A lone tryptophan marks one end of the binding site on the flagellar protein FliT from Gammaproteobacteria. From there, a largely hydrophobic strip bordered by charged residues runs along the target's helices.

The target sequence is: MTRLEQDLSTEQSTGQCRRLADVLSVTRTMLEHANAGNWDDVAELERARRDDLERCFSEAVDPRHSELVSEALAVMLHLNDELMGVLASARDAVLEQGINQARTRSAVGSYQDIQHSPG

The starting design is a helical minibinder of 78 residues: MKKIFKELEKLIEGGSDKELKYVKLAIKFLLIMIKIRMEFSGDPEETKQLKEEYKFLEKLLKRARRRMRRRRRRRRRR

This is the structural model for those sequences.
């Protein structure tokens, strides 16, 4: 847990701030999984954070915490942008693999289908 | 998302400088979030809806940026 997440999660924190801390933590975990190639985990966490994000954006910003909320959003934006970069690179790598597999499949028939059926 | 879009529109039209900064950050975050969701979508109807939401948010971002520019011009005039 970073200092920002700690600041968002104090005893005096609003529900919005606590939800932002949770979303921030989930987003950091998503980036870790993306960097490790764990795309099913990324997809699951993306779904899991949707409810907290909708609650956060549907609430009025508490003026007492407006700078902290904006800081959290700026960090989340940066992490989200980095996550999209990792995802885009992985998509490009998969597309290139698909082109190579099509060439190989043409040469040896349905070799790829046999490889996808391990016991 | 419809509730979120209505709240963002209200803040663009009547929000303070702090609220406009928040709105810009929120829209930028949502634009990237929609792109991420499209990468994991297997449903063409969901992808179509996400593309429509993306276009709407881009228009809102332009409106928010225009609103902030008008406020800066008024302050400079004295």
């Amino acid at each position: 847990m970073t200092r920002l997440e700690q600041d968002l999660s104090t005893e005096q924190s609003t529900g919005q701030c606590r939800r932002l801390a949770d979303v921030l933590s989930v987003t950091r975990t998503m980036l870790e999984h993306a960097n490790a190639g764990n795309w099913d985990d990324v997809a699951e966490l993306e779904r899991a954070r949707r409810d907290d994000l909708e609650r956060c954006f549907s609430e009025a910003v508490d003026p007492r915490h407006s700078e902290l909320v904006s800081e959290a959003l700026a960090v989340m934006l940066h992490l989200n942008d980095e996550l999209m970069g990792v995802l885009a690179s992985a998509r490009d790598a998969v597309l290139e693999q698909g082109i190579n597999q099509a060439r190989t499949r043409s040469a040896v028939g349905s070799y790829q289908d046999i490889q996808h059926s391990p016991g | 998302m419809k509730k979120i879009f209505k709240e963002l529109e209200k803040l663009i039209e009547g929000g303070s400088d702090k609220e406009l900064k928040y709105v810009k950050l929120a829209i930028k975050f949502l634009l990237i979030m929609i792109k991420i969701r499209m990468e994991f979508s297997g449903d063409p109807e969901e992808t179509k809806q996400l593309k429509e939401e993306y276009k709407f948010l881009e228009k809102l971002l332009k409106r928010a940026r225009r609103r902030m520019r008008r406020r800066r011009r008024r302050r400079r005039r004295r």

All structures and mutation effects described here come from computation, not from experiment. Each trial mutates the best design so far, called the reference, and is compared with it.

## Trial 1: Lys35Leu/Arg37Leu/Glu39Asp

On the binder's second helix, Lys35 grazes target Met84, while Arg37 and Glu39 form salt bridges with target Glu46 and Arg91, respectively. The triple mutant ranks far lower and cannot be placed reliably on the target. Disrupted charge pairing is a plausible cause, though no single mutation can be blamed.

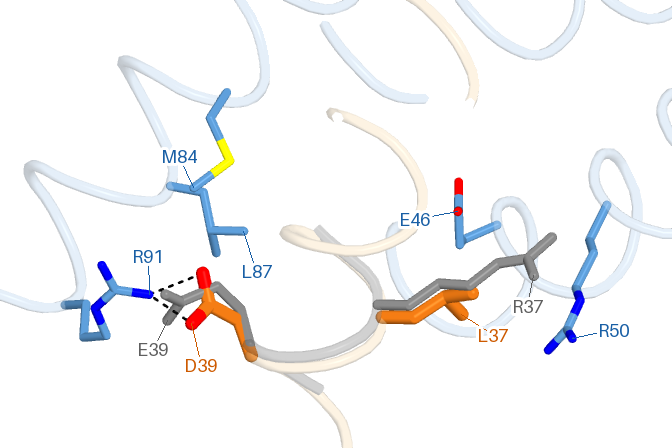
Arg37Leu and Glu39Asp near target Glu46, Arg50 and Arg91, with old side chains gray, new ones orange and target residues blue. Each close-up shows one of several predicted models, with close polar atoms joined by dashes; only those that persist from model to model count as bonds in the text.

## Trial 2: Phe40Ile

Binder Phe40, on the second helix, rests against target Trp39, Val42, Ala43 and Leu87. Isoleucine here makes a much poorer predicted binder, with no dependable binding mode. Its branch next to the backbone may fit this patch badly, even though it is hydrophobic.

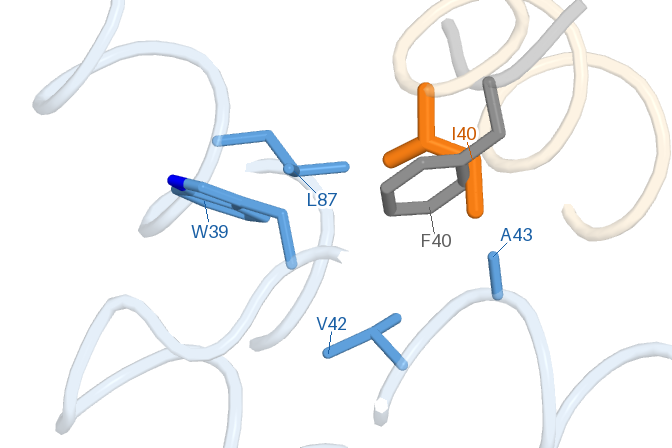
Phe40Ile beside target Trp39, Val42, Ala43 and Leu87.

## Trial 3: Ile32Met

Midway along the same helix, binder Ile32 meets target Asn80, Asp81 and Met84. Methionine is predicted to destabilize the complex severely. Its contacts are uncertain, but a longer, more flexible side chain may be hard to accommodate here.

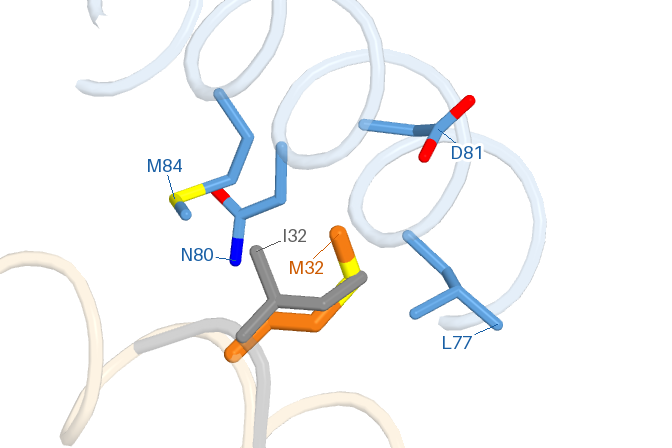
Ile32Met with target Leu77, Asn80, Asp81 and Met84.

## Trial 4: Ala26Leu

Ala26, on the binder's second helix, touches only target Phe57. With leucine, the design ranks far higher and becomes the reference.

Leu26 reaches target Leu53 and Leu73 as well as Phe57, probably filling hydrophobic space that alanine leaves empty. Other contacts shift too: binder Phe29 and Leu30 leave target Phe57, binder Tyr22 leaves target Leu73, and binder Met1 engages target Arg50 and Glu54.

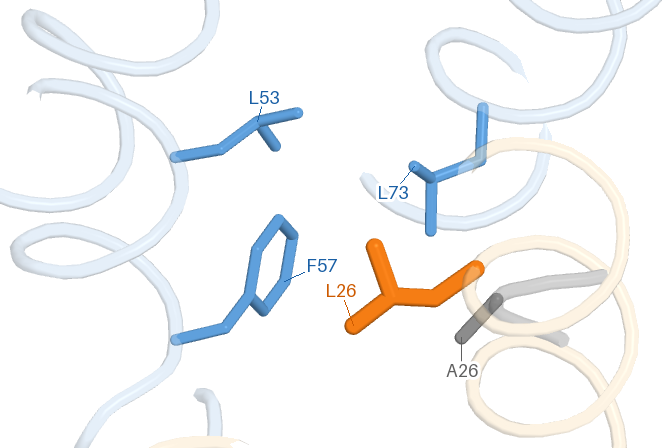
Ala26Leu among target Leu53, Phe57 and Leu73.

## Trial 5: Glu19Gly/Leu26Ala/Leu50Arg

Binder Leu26 sits among target Leu53, Phe57 and Leu73, whereas binder Glu19 and Leu50 only brush target Ala60 and Arg50, respectively. The variant is a far poorer predicted binder, and its placement is unresolved. Undoing the previous gain could account for this, although a helix-weakening glycine and an arginine near target Arg50 may contribute.

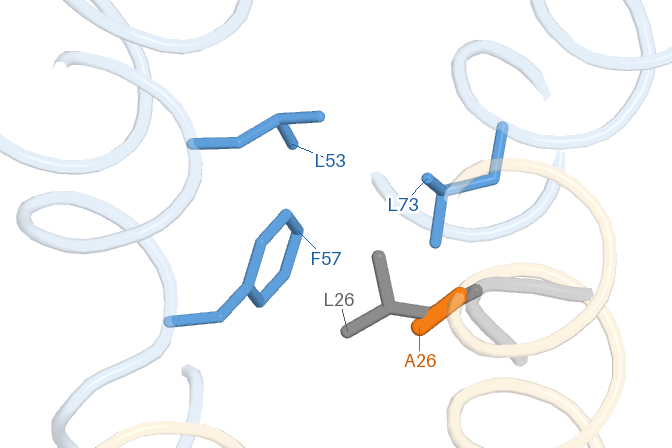
Leu26Ala, with the variant overlaid on the earlier design's pose, near target Leu53, Phe57 and Leu73.

## Trial 6: Leu25Tyr

Leu25, on the binder's second helix, lies against target Ser70, Leu73 and Ala74. Tyrosine ranks much lower and yields no trustworthy model of the complex. The helices may approach too closely here to admit a large ring.

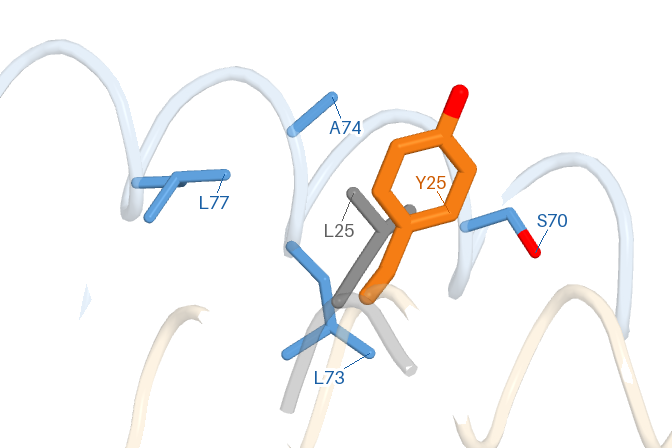
Leu25Tyr with target Ser70, Leu73, Ala74 and Leu77.

## Trial 7: Glu7Asp

From the binder's first helix, Glu7 touches target loop residues Ser58 and Glu59 and hydrogen-bonds to the backbone of Ala60. The mutation is predicted to destabilize the complex. Asp7 makes no lasting target contact, and binder Met1 loses its hold on target Arg50 and Glu54. Because the charge is unchanged, shorter reach is the likely problem.

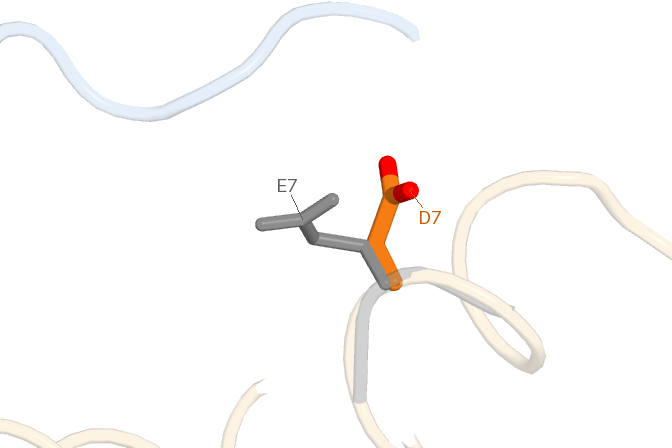
Glu7Asp, with the old binder overlaid on the new pose and no target residue near enough to draw.

## Trial 8: Lys3Ala/Ile4Thr/Phe40Leu

In the binder's first helix, Lys3 touches target Ser58 and Ile4 touches target Phe57, while the distant Phe40 occupies the patch by target Trp39. This combination is a better predicted binder and is carried forward as the reference.

Ala3 and Thr4 keep those partners, and Thr4 adds hydrogen bonds to the side chain and backbone of target Glu54, although binder Met1 loses its own. Leu40 retains target Val42, Ala43 and Leu87 but not Trp39. The new polar bonds may explain the gain, but the mutations are not tested separately.

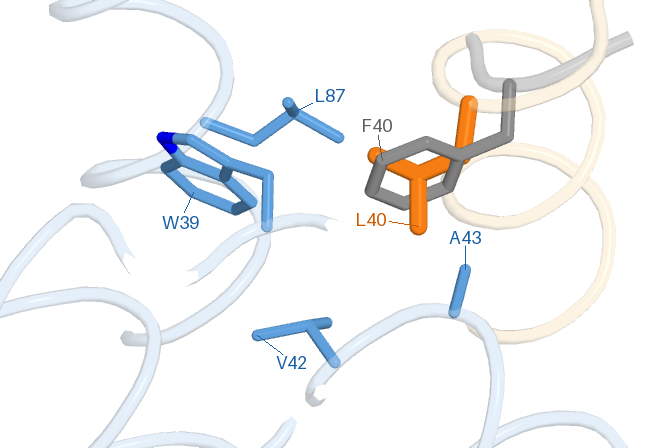
Phe40Leu beside target Trp39, Val42, Ala43 and Leu87.

## Trial 9: Tyr22Val/Leu25Tyr/Arg37Gln

Binder Tyr22 hydrogen-bonds to the backbone of target Val61 and contacts Val69 and Ser70. Binder Leu25 meets target Ser70, Leu73 and Ala74, and binder Arg37 pairs with target Glu46. Replacing all three gives a design that ranks lower.

The binder docks differently, with Val22 by target Trp39, Tyr25 by target His78 and Gln37 by target Leu20 and Leu24. This suggests that the mutations together undermine the original fit.

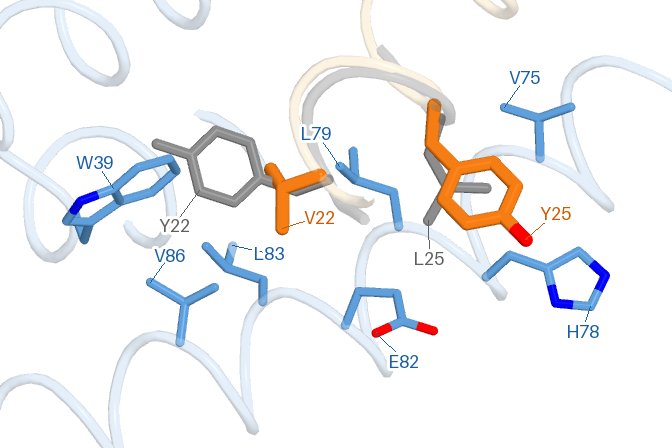
Tyr22Val and Leu25Tyr, with the old binder overlaid on the new pose, near target Trp39, His78, Leu79 and Glu82.

## Trial 10: Arg37Gln

Binder Arg37 lies along target Glu46 and Arg47, forming a salt bridge with the former. On its own, glutamine is predicted to destabilize the complex greatly. It still touches target Glu46 and hydrogen-bonds to target Arg50, while binder Ile36 loses target Leu87. A neutral hydrogen bond apparently cannot replace the charge pair.

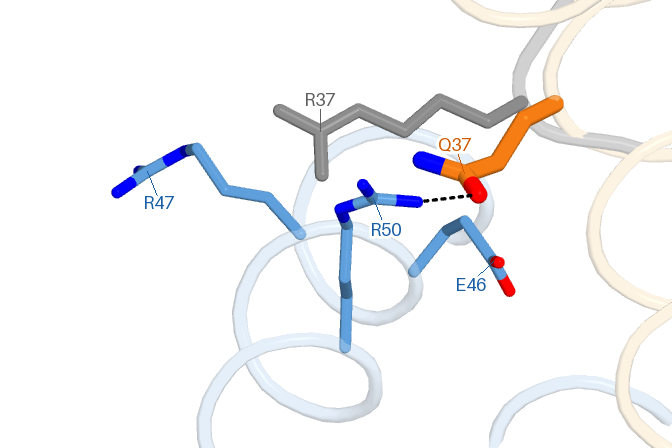
Arg37Gln with target Glu46, Arg47 and Arg50.

## Trial 11: Lys2Ala

Lys2, at the start of the binder's first helix, only skims target Glu54. The alanine variant ranks lower. Its contact is just as marginal, so the contacts do not explain the result.

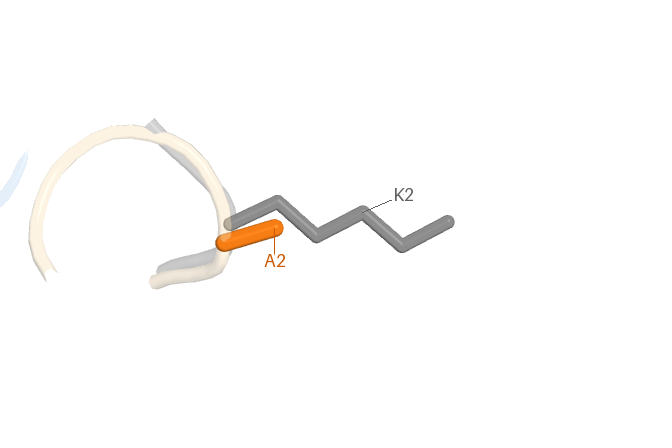
Lys2Ala, with no target residue near enough to draw.

## Trial 12: Ile36Lys

Ile36, on the binder's second helix, nestles against target Leu83, Met84 and Leu87. Lysine produces a far poorer predicted binder. The binder repositions, placing Lys36 by target Phe57, Val61 and Leu73, probably because burying a charge in the original hydrophobic patch is costly.

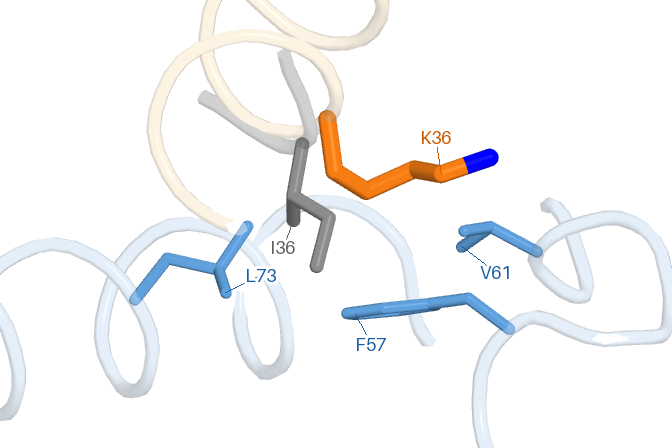
Ile36Lys, with the old binder overlaid on the new pose, near target Phe57, Val61 and Leu73.

## Trial 13: Ile32Val

In the current reference, binder Ile32 contacts target Asn80 and Asp81. Valine ranks about level, and the reference keeps isoleucine. Val32 touches only target Asn80, suggesting that a compact branched side chain suffices here.

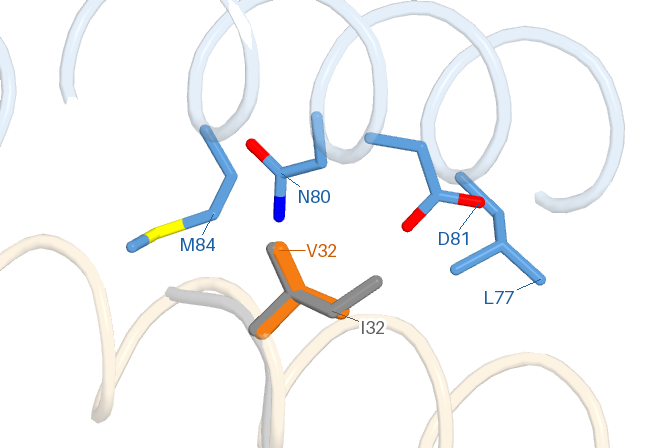
Ile32Val with target Leu77, Asn80, Asp81 and Met84.

## Trial 14: Glu7Tyr/Ile32Val/Lys35Arg

Binder Glu7 holds the target loop from Ser58 to Ala60, Ile32 meets target Asn80 and Asp81, and Lys35 grazes target Met84. Together the mutations make a poorer predicted binder.

Tyr7 still touches the loop but lacks the hydrogen bond to target Ala60. Val32 loses target Asp81, Arg35 settles against target Met84, and binder Thr4 loses its bonds to target Glu54. Since valine alone is neutral, the lost hydrogen bonds are the likelier cause.

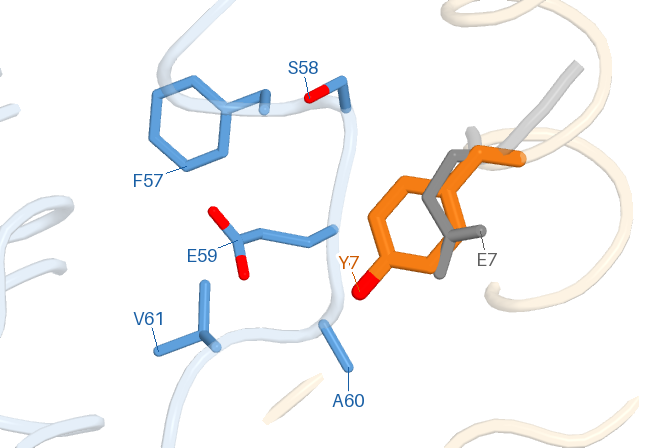
Glu7Tyr beside target Phe57 through Val61.

## Trial 15: Glu7His/Lys18Ser/Ile34Gln

Binder Glu7 bonds to the backbone of target Ala60. On the second helix, Lys18 lightly contacts target Ser66, Glu67 and Ser70, and Ile34 brushes target Arg50. The variant ranks lower.

His7 bonds to the backbone of target Glu59 instead, contacts around target Glu54 rearrange, and Ser18 and Gln34 have no stable partners. This fits a preference for glutamate at position 7, though the other mutations may share the blame.

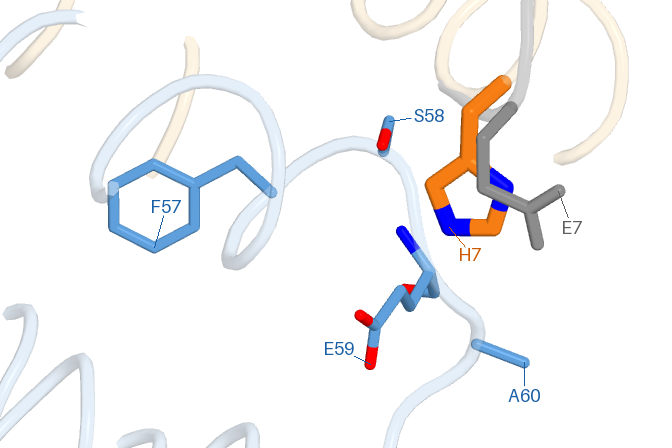
Glu7His beside target Phe57, Ser58, Glu59 and Ala60.

## Trial 16: Lys21Thr/Ile32Lys/Glu39Tyr

Binder Lys21 and Glu39 form salt bridges with target Glu67 and Arg91, respectively. Between them on the second helix, Ile32 meets target Asn80 and Asp81. The combination is predicted to destabilize the complex strongly.

Thr21 loses steady contact, and Tyr39 lies against target Met84, Leu87, Ala88 and Arg91 without a charge pair. Lys32 gains a salt bridge to target Asp81, but this apparently cannot offset the lost bridges and the loss of binder Thr4's bonds to target Glu54.

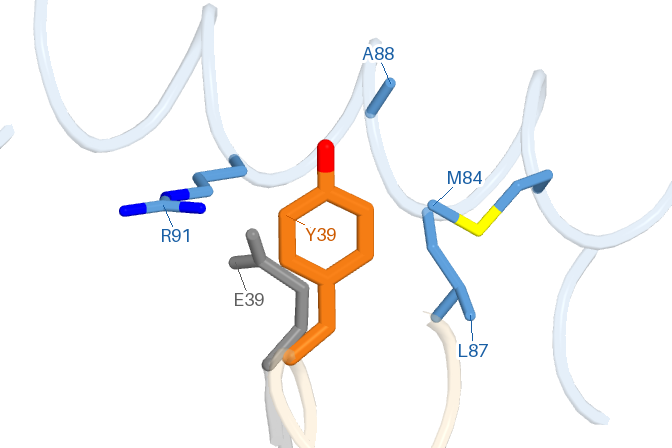
Glu39Tyr with target Met84, Leu87, Ala88 and Arg91.

## What the predictions favor

The best design comes from trial 8. It carries Lys3Ala/Ile4Thr/Ala26Leu/Phe40Leu, ranks far higher than the start and has a confidently predicted interface.

Its sequence is: MKATFKELEKLIEGGSDKELKYVKLLIKFLLIMIKIRMELSGDPEETKQLKEEYKFLEKLLKRARRRMRRRRRRRRRR

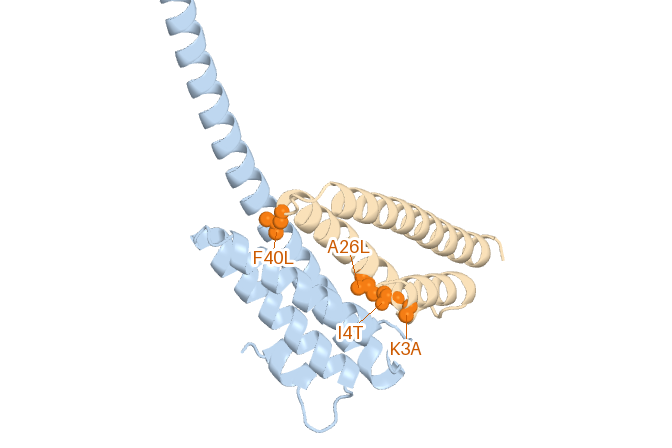
The whole final complex, with the target pale blue, the binder pale orange and side chains that differ from the start as orange spheres.

The predictions favor a binder helix with a closely fitted hydrophobic face. The clearest gain is leucine at binder position 26, facing target Phe57 and Leu73. Around it, the favored face has Leu25, isoleucine or valine at 32, Ile36, and leucine or phenylalanine at 40. Binder Tyr22, Phe29 and Met33 also line the interface but are not tested individually.

At the edges, the predictions favor polar side chains with suitable charge and reach: binder Arg37 for target Glu46, and binder Glu7 for the backbone of target Ala60. Binder Thr4, Lys21 and Glu39 pair with target Glu54, Glu67 and Arg91, respectively, although their support comes only from combined mutations. Binder Lys2 is preferred over alanine for unclear reasons.

The binder changes that the predictions discourage are tyrosine at 25, alanine at 26, methionine at 32, lysine at 36, isoleucine at 40, a shorter acid at 7 and loss of the positive charge at 37.